# Side-chain changes in a minibinder against a DUF892 family protein

The target was a DUF892 family protein from Actinomycetota.

Target sequence: MDRFLRIYMNDQLAMGVLWRQLARRTRDENRGTAAEPALRKVASEIAEDVETFRDIMRRLGLKPNPVKAGLVIGGERLARLKPNGRLTGYSPLSRFTELEFLVMGIEGKKQLWTTLRDIAGLGRRLPEIDFDELIERAQHQRTSLEPLRASAGAQAFGTENSPLSADSDSADTEP

Starting binder sequence: GDQVIRFRVDVDDDDDDDPDNDVYVERHRHPDGTITVYFRDAHGNQLLRIDFYPDRVEVDPADPDLPGVTNLVVPMLQ

This is the structural model for those sequences.
């Protein structure tokens, strides 16, 4: 019974470690900007959530498999290394896509907590773990990043001063 | 020859500085344009090999518990 839970949770831990790395990288690439305080808080909270996940595994008697994390981190790093060797700069598009990826990962974490609570039955098996709090915490993380993602997208697509961002619309906004 | 990229992943950024947990990554771009990616442990044992051909991807995992991680990693590299 617990064999497939062990496999699943180790796969999810590897993904959590990847998201922690991405959050820290995004924080560091935005140092000195208005985005930094929210990114610093979310990166810290994602690191805490990884440790909470390790604690859940420990309580279940499940040992972490660090090799899986290494495969995922290695794959992501290799995916960023283009053969042309040219693009190493941080751009408005890369900021938008990193924030988008973080938001997607946080949504995945909400689904993960819900799966553990309900489908894996850990809400009953581990009553000391407040999965509802973990889900709500992930929702707040997503909500705090969404304005940053929207702003980064506006910069990347050249719309930061458009009527959409200024509350007024173009001349074709007739009622 | 092949064009090769190599690097090491240190997964122990917390309490556990065990270099035996490191994963070594190599990407080989062969002259015919096919790509082979190797993941190895600190002792040189193969953890995962992925071959990218124009029409298919071949995966050779060392451990039957890796398909979930493989399903994540393969799309990243395409």
């Amino acid at each position: 019974m617990d064999r497939f839970l062990r496999i699943y949770m180790n796969d999810q831990l590897a993904m959590g470690v990847l998201w922690r790395q991405l959050a820290r990288r995004t924080r560091d690439e935005n140092r000195g900007t208005a985005a930094e305080p929210a990114l610093r808080k979310v990166a810290s909270e994602i690191a805490e959530d990884v440790e909470t996940f390790r604690d859940i595994m420990r309580r279940l008697g499940l040992k972490p498999n660090p090799v899986k994390a290494g495969l995922v981190i290695g794959g992501e790093r290799l995916a960023r290394l283009k053969p042309n060797g040219r693009l190493t700069g941080y751009s408005p598009l890369s900021r938008f896509t990193e924030l988008e990826f973080l938001v997607m990962g946080i949504e995945g974490k909400k689904q993960l907590w819900t799966t553990l609570r309900d489908i894996a039955g850990l809400g009953r098996r581990l009553p000391e773990i407040d999965f509802d709090e973990l889900i709500e915490r992930a929702q707040h993380q997503r909500t705090s990043l969404e304005p940053l993602r929207a702003s980064a997208g506006a910069q990347a697509f050249g719309t930061e001063n458009s009527p959409l961002s200024a509350d007024s619309d173009s001349a074709d906004t007739e009622p | 020859g092949d064009q090769v990229i190599r690097f090491r992943v240190d997964v122990d950024d917390d309490d556990d500085d065990d270099p035996d947990n490191d994963v070594y990554v190599e990407r080989h771009r062969h002259p015919d344009g096919t790509i082979t990616v190797y993941f190895r442990d600190a002792h040189g044992n193969q953890l995962l090999r992925i071959d990218f051909y124009p029409d298919r991807v071949e995966v050779d995992p060392a451990d039957p518990d890796l398909p979930g991680v493989t399903n994540l990693v393969v799309p990243m590299l395409q």

All structures and effects on binding described here were computed, and are best read as plausible estimates rather than measurements.

## Step 1: V11R/N21W/F39L

Predicted affinity decreased sharply with V11R/N21W/F39L, and the starting design remained the running best. The binder's loop residue V11 had rested on target P66 and A69, whereas arginine only grazed target R20. W21 extended its loop's contact from target P66 to neighbors including L13 and V17. In strand 3, L39 kept target L71 but exchanged G74 and G75 for V67 and G70. The binder shifted, and the loss could not be assigned to one change.

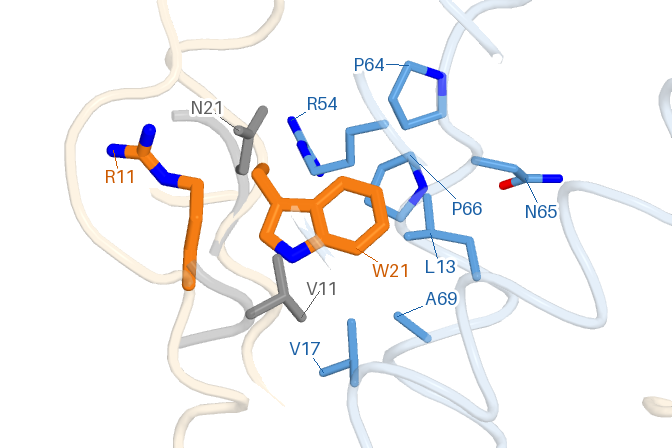
N21W and V11R near target V17, P66 and A69, with the old binder laid onto the new pose (old side chains gray, new ones orange, target residues blue). The close-ups each come from a single predicted structure, whose polar contacts are dashed; the description keeps to bonds found in a majority of the models.

## Step 2: V25M/D65E

V25M/D65E was expected to reduce affinity greatly and was discarded. In strand 2, methionine packed against target G74 and L78, which valine had only brushed, but binder F7 lost G74, possibly through crowding. In the loop before the binder's helix, E65 kept the salt bridge to target R6 and the backbone hydrogen bond to K68 while losing R3 and I7.

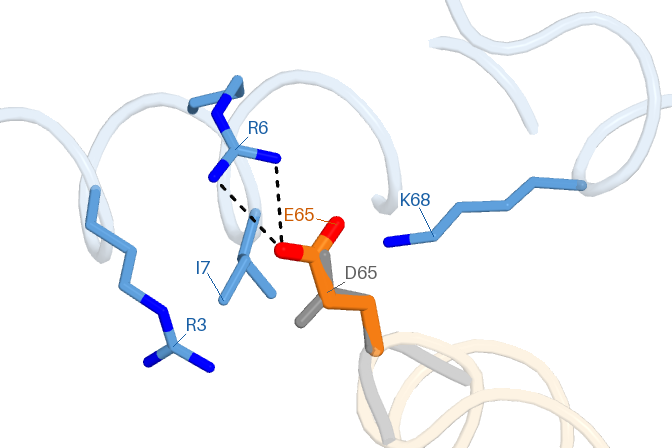
D65E beside target R3, R6, I7 and K68.

## Step 3: D65E/L72F

D65E/L72F increased predicted affinity and became the running best. In the binder's helix, L72 had contacted target M15 and V72. Phenylalanine also reached L18 and W19, plausibly because its broad ring covered more of this hydrophobic patch. E65 again gave up target R3 but this time retained I7. Its presence in an improved design suggested that methionine, or the pairing, had caused the loss in step 2.

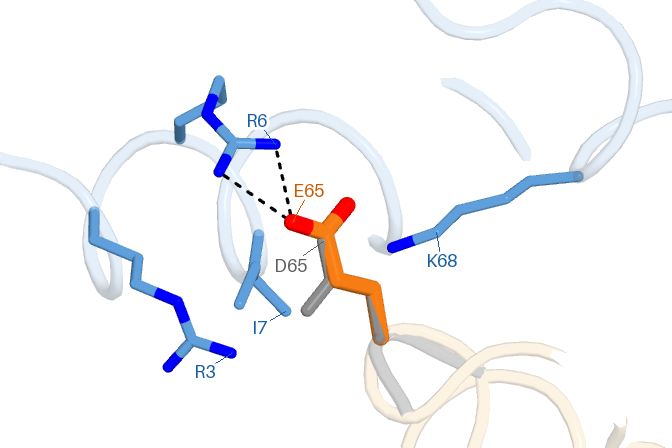
D65E with target residues R3, R6, I7 and K68.

## Step 4: R27Q/V69S/M76Y

A large decrease in predicted affinity followed R27Q/V69S/M76Y, which was rejected. No reliable binding pose emerged, so only the former contacts could be read. In strand 2, R27 had lain against target L78 and hydrogen-bonded to the P83 backbone. In the helix, V69 had touched target D11, K68, L71 and V72, and M76 had covered G75 and E76. Shorter reach, lost nonpolar surface or a rigid ring could each have contributed.

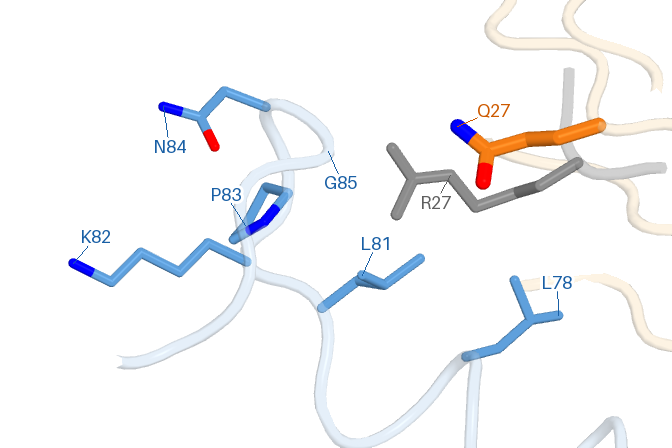
R27Q near target L78 and P83, with the variant laid onto the earlier pose.

## Step 5: V9F/F39S/V69R

V9F/F39S/V69R was likewise expected to reduce affinity severely and was not kept. The model could not place the variant with confidence. Binder V9, in strand 1, had packed against target I73, and F39 against L71 and G74. Serine removed the ring at 39, while arginine at 69 would have brought positive charge near target K68, although neither effect was tested alone.

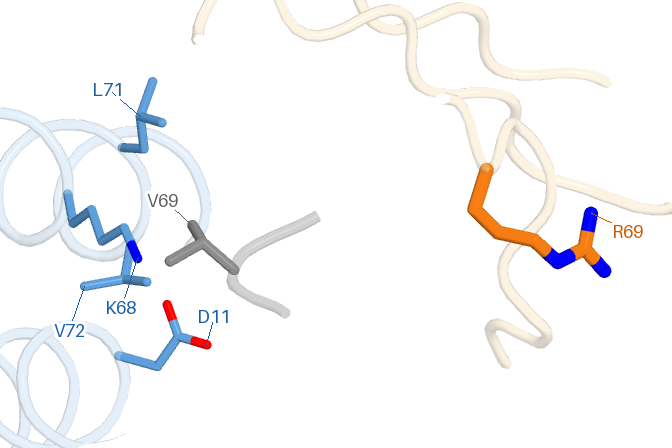
V69R near target D11, K68, L71 and V72, overlaid on the earlier pose.

## Step 6: V25I/F39I

Predicted affinity fell steeply for V25I/F39I, leaving the running best unchanged. Binder I25 gained packing on target G74, but I39 lost that residue and kept only L71. Contacts from binder I5, R27 and V37 also disappeared. Glycine leaves a helix surface exposed, and a branched side chain probably covered it less well than a flat ring, though I25 may have shared responsibility.

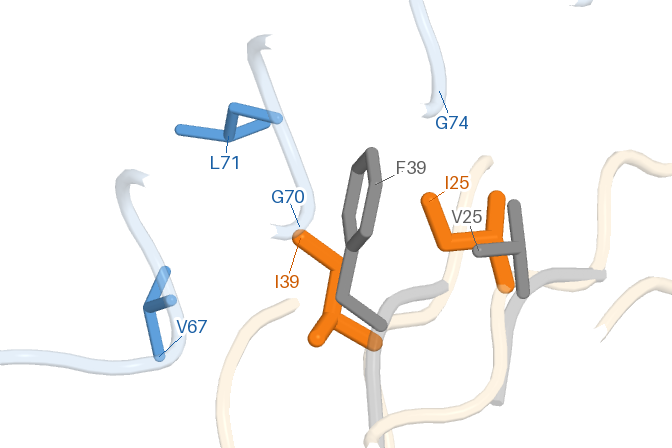
F39I and V25I near target G70, L71 and G74, with the old binder laid onto the new pose.

## Step 7: V23A

V23A alone was expected to reduce affinity substantially and was dropped. This strand 2 valine had packed against target V67 and G70, whereas alanine reached only G70. The binder moved, and its R8 lost a backbone hydrogen bond to target R77. The valine's methyl groups therefore appeared to help hold the sheet in position on the target helix.

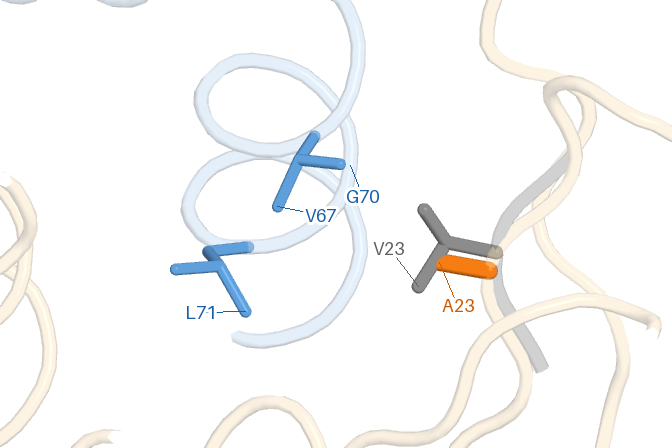
V23A facing target V67, G70 and L71.

## Step 8: R27F/L77H

With R27F/L77H, predicted affinity decreased markedly, and the pair was set aside. There was no dependable pose to inspect. Phenylalanine could not supply the side-chain hydrogen bond that binder R27 had made to the backbone of target P83. Histidine put a polar ring at the end of the binder's helix, where L77 had met target G75, L78 and A79. Either change might have unsettled the interface.

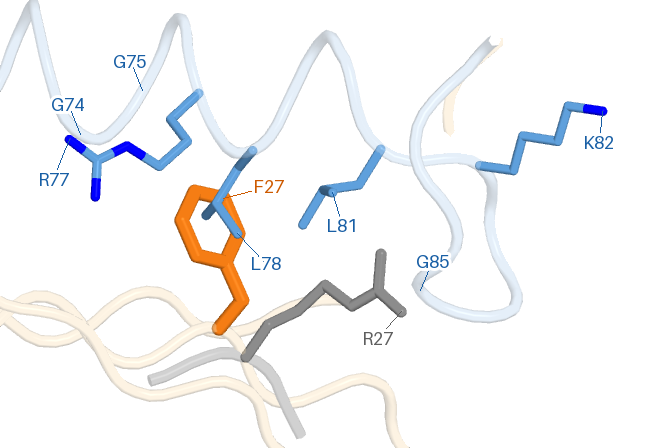
R27F near target L78, L81 and K82, overlaid on the earlier pose.

## Step 9: D14P/R29W

D14P/R29W left predicted affinity essentially unchanged and was not adopted. In the binder's acidic loop, position 14 traded glancing contact with target R20 and R24 for equally faint contact with E51 and R54. W29, in strand 2, packed against target P83, and binder D13 paired with R54. These gains may have been offset when binder V11 left target P66 and R27 lost its hydrogen bond.

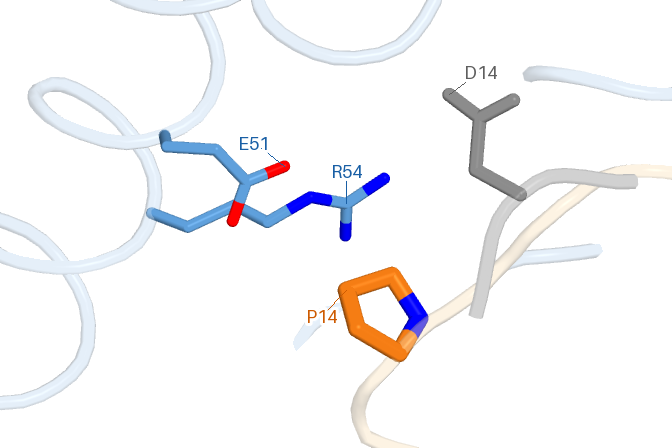
D14P near target E51 and R54, with the old binder laid onto the new pose.

## Step 10: V11P

V11P was expected to enhance affinity and became the running best. Proline rested on the same target residues as valine, P66 and A69. The gains lay nearby, where binder V9 reached target G70 and D14 formed a salt bridge with R20. By restricting the backbone, proline may have held the acidic loop in a better orientation.

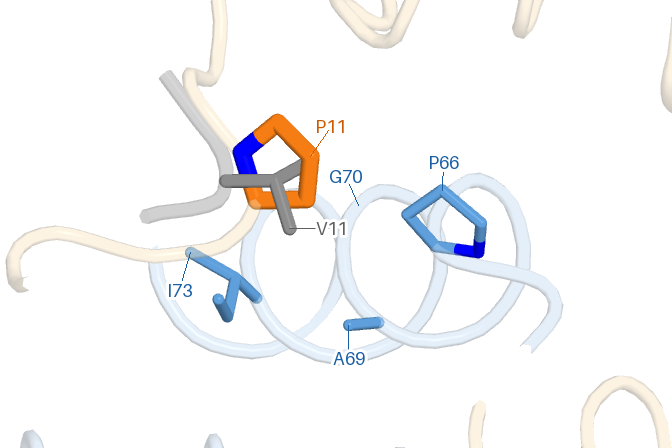
V11P against target P66, A69, G70 and I73.

## Step 11: R29L

R29L made no appreciable difference to predicted affinity and was not retained. Neither arginine nor leucine at this strand 2 position touched the target consistently, which probably explained why losing the charge mattered so little.

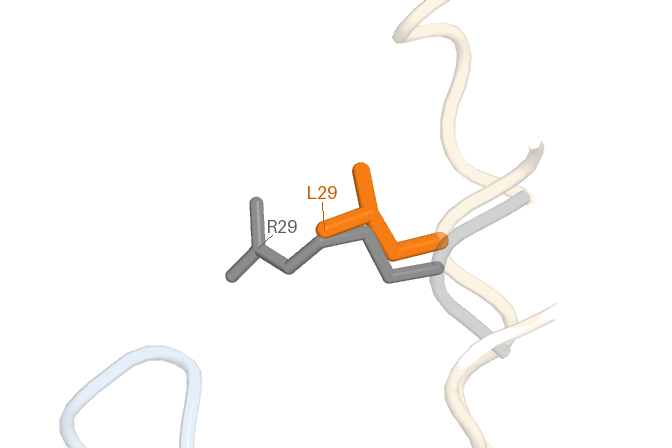
R29L, with no target residue close enough to be drawn.

## Step 12: E65D/F72L

Predicted affinity decreased with E65D/F72L, a reversal of step 3, so E65 and F72 stayed. Aspartate regained the salt bridge to target R3, but leucine lost L18, and binder D12 lost its salt bridges to target R20 and R54. The result supported the earlier pair without separating its members.

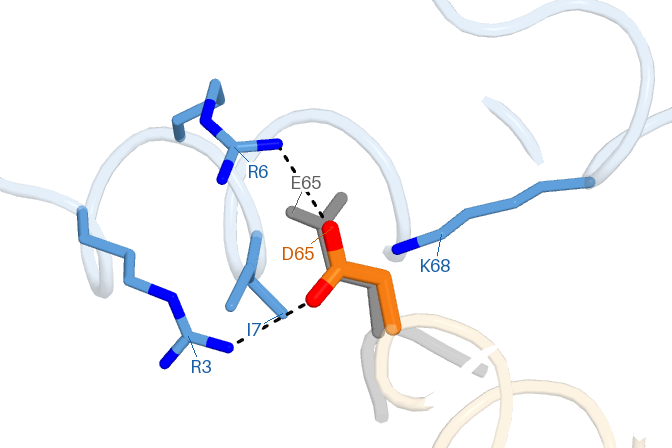
E65D alongside target R3, R6, I7 and K68.

## Step 13: E65Y/V69E

E65Y/V69E was expected to reduce affinity drastically and was rejected. The variant had no trustworthy pose. Tyrosine removed the negative charge that had paired with target R6, while glutamate replaced a valine packed against target D11, K68 and V72. A lost salt bridge and repulsion from D11 were both plausible causes.

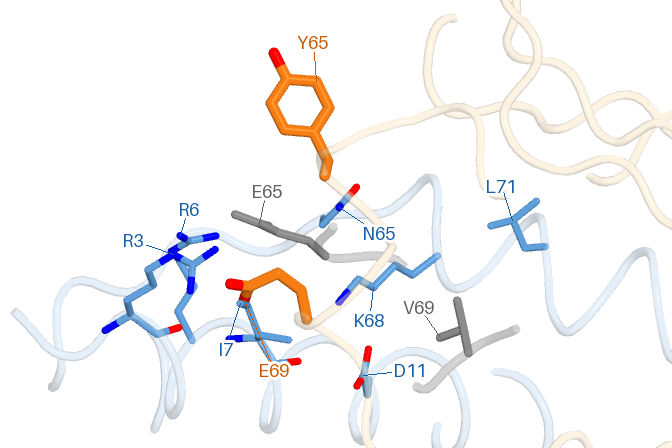
V69E and E65Y near target R6, D11 and K68, overlaid on the earlier pose.

## Step 14: D15E

Predicted affinity held steady with D15E, and the running best was kept. The binder's loop aspartate had made no stable contact. The longer glutamate formed a salt bridge with target R54 but also approached the like-charged E51, so attraction and repulsion may have cancelled.

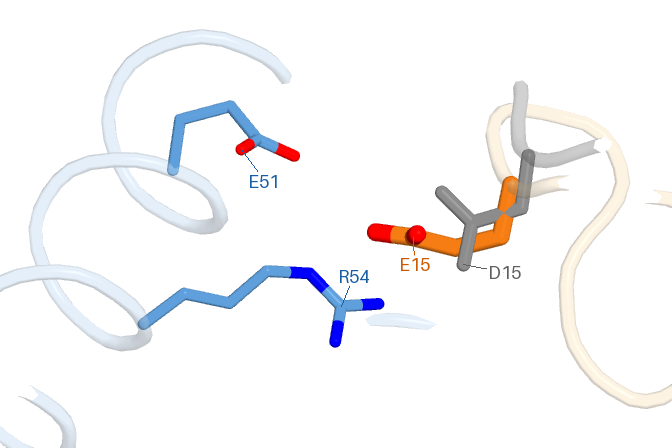
D15E near target E51 and R54.

## Step 15: G1H/F39Y/E65D

G1H/F39Y/E65D produced a large decrease in predicted affinity and was discarded. The binder's first residue stayed clear of the target. Y39 hydrogen-bonded to the backbone of target L71 and G75, but no longer packed against G74 and G75, suggesting that its hydroxyl disturbed the ring's fit. D65 regained target R3, while binder D12 lost its salt bridges and F72 lost target L18, so tyrosine could not be held solely responsible.

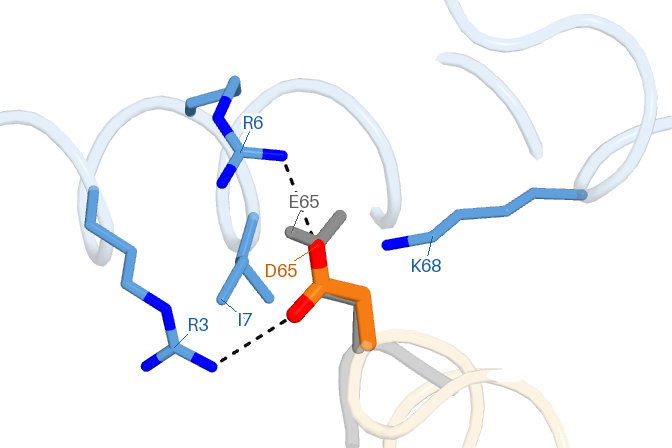
E65D among target R3, R6, I7 and K68.

## Step 16: G1H/L48V/T70V

G1H/L48V/T70V was expected to enhance affinity and became the running best. Neither the terminal position 1 nor helix position 70 contacted the target steadily before or after, and V48, in strand 4, merely skimmed target L71. Binder L47, L66 and M76 even lost some packing. The contacts did not explain the gain.

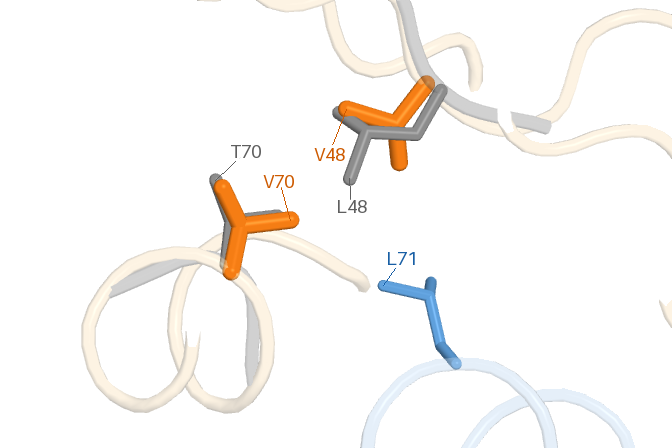
L48V and T70V, shown with target L71.

## Step 17: V37A/V48A/M76F

Predicted affinity dropped strongly with V37A/V48A/M76F, which was not carried forward. In strand 3, alanine nearly lost the packing that V37 had made on target L78, while position 48 remained marginal. F76 left target E76 for L18 and F101. This new hydrophobic contact may have failed to repay the trimmed sheet, or the ring may itself have been unfavorable.

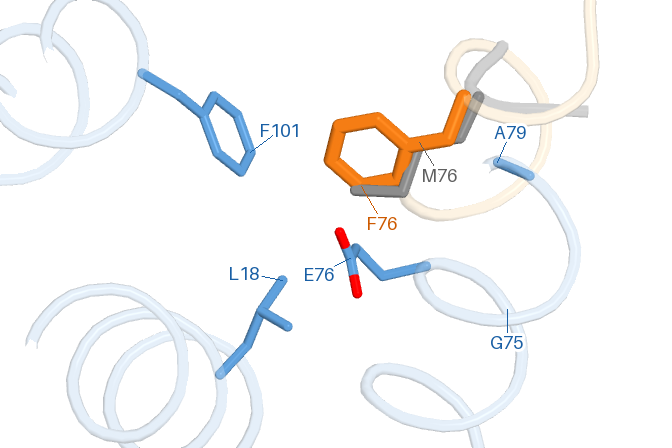
M76F near target L18, E76 and F101.

## The final design and the target's preferences

The best design came from step 16 and carried G1H/V11P/L48V/D65E/T70V/L72F. Its modelled interface was confident, and its predicted affinity was far higher than at the start.

Final binder sequence: HDQVIRFRVDPDDDDDDDPDNDVYVERHRHPDGTITVYFRDAHGNQLVRIDFYPDRVEVDPADPELPGVVNFVVPMLQ

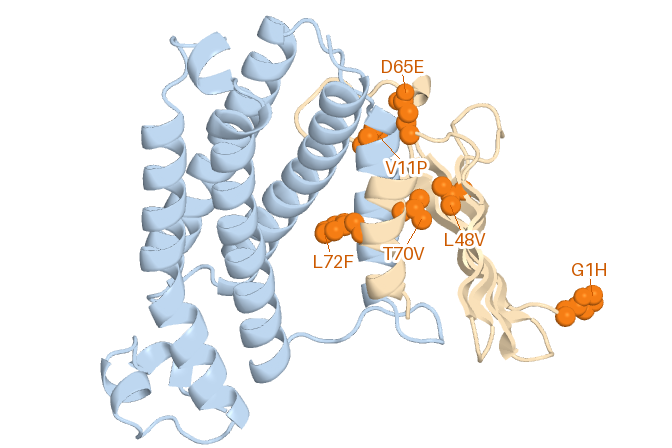
The final complex, with the target pale blue, the binder pale orange and side chains differing from the start as orange spheres.

The predictions favored a close nonpolar fit around the glycine-rich target helix running from P66 to A79. The binder's sheet supplied this through F7, V9, V23, V25, V37 and F39, and its helix through V69, F72, V73, M76 and L77, with F72 extending to target M15, L18 and W19. The clearest evidence, from single changes, supported valine over alanine at 23 and proline over valine at 11.

Around this core, the favored design placed acidic binder residues at 12 to 14 against target R20, R24 and R54, glutamate at 65 against target R6, and arginine at 27 within reach of the target's P83 backbone. Binder positions 15 and 29 tolerated the changes tried.

The predictions argued against trimming V23 or V37, enlarging V25, making positions 69 or 77 polar, and replacing R27, F39 or M76. Except for V23, these cautions rested on combined changes and did not establish the cost at any one position.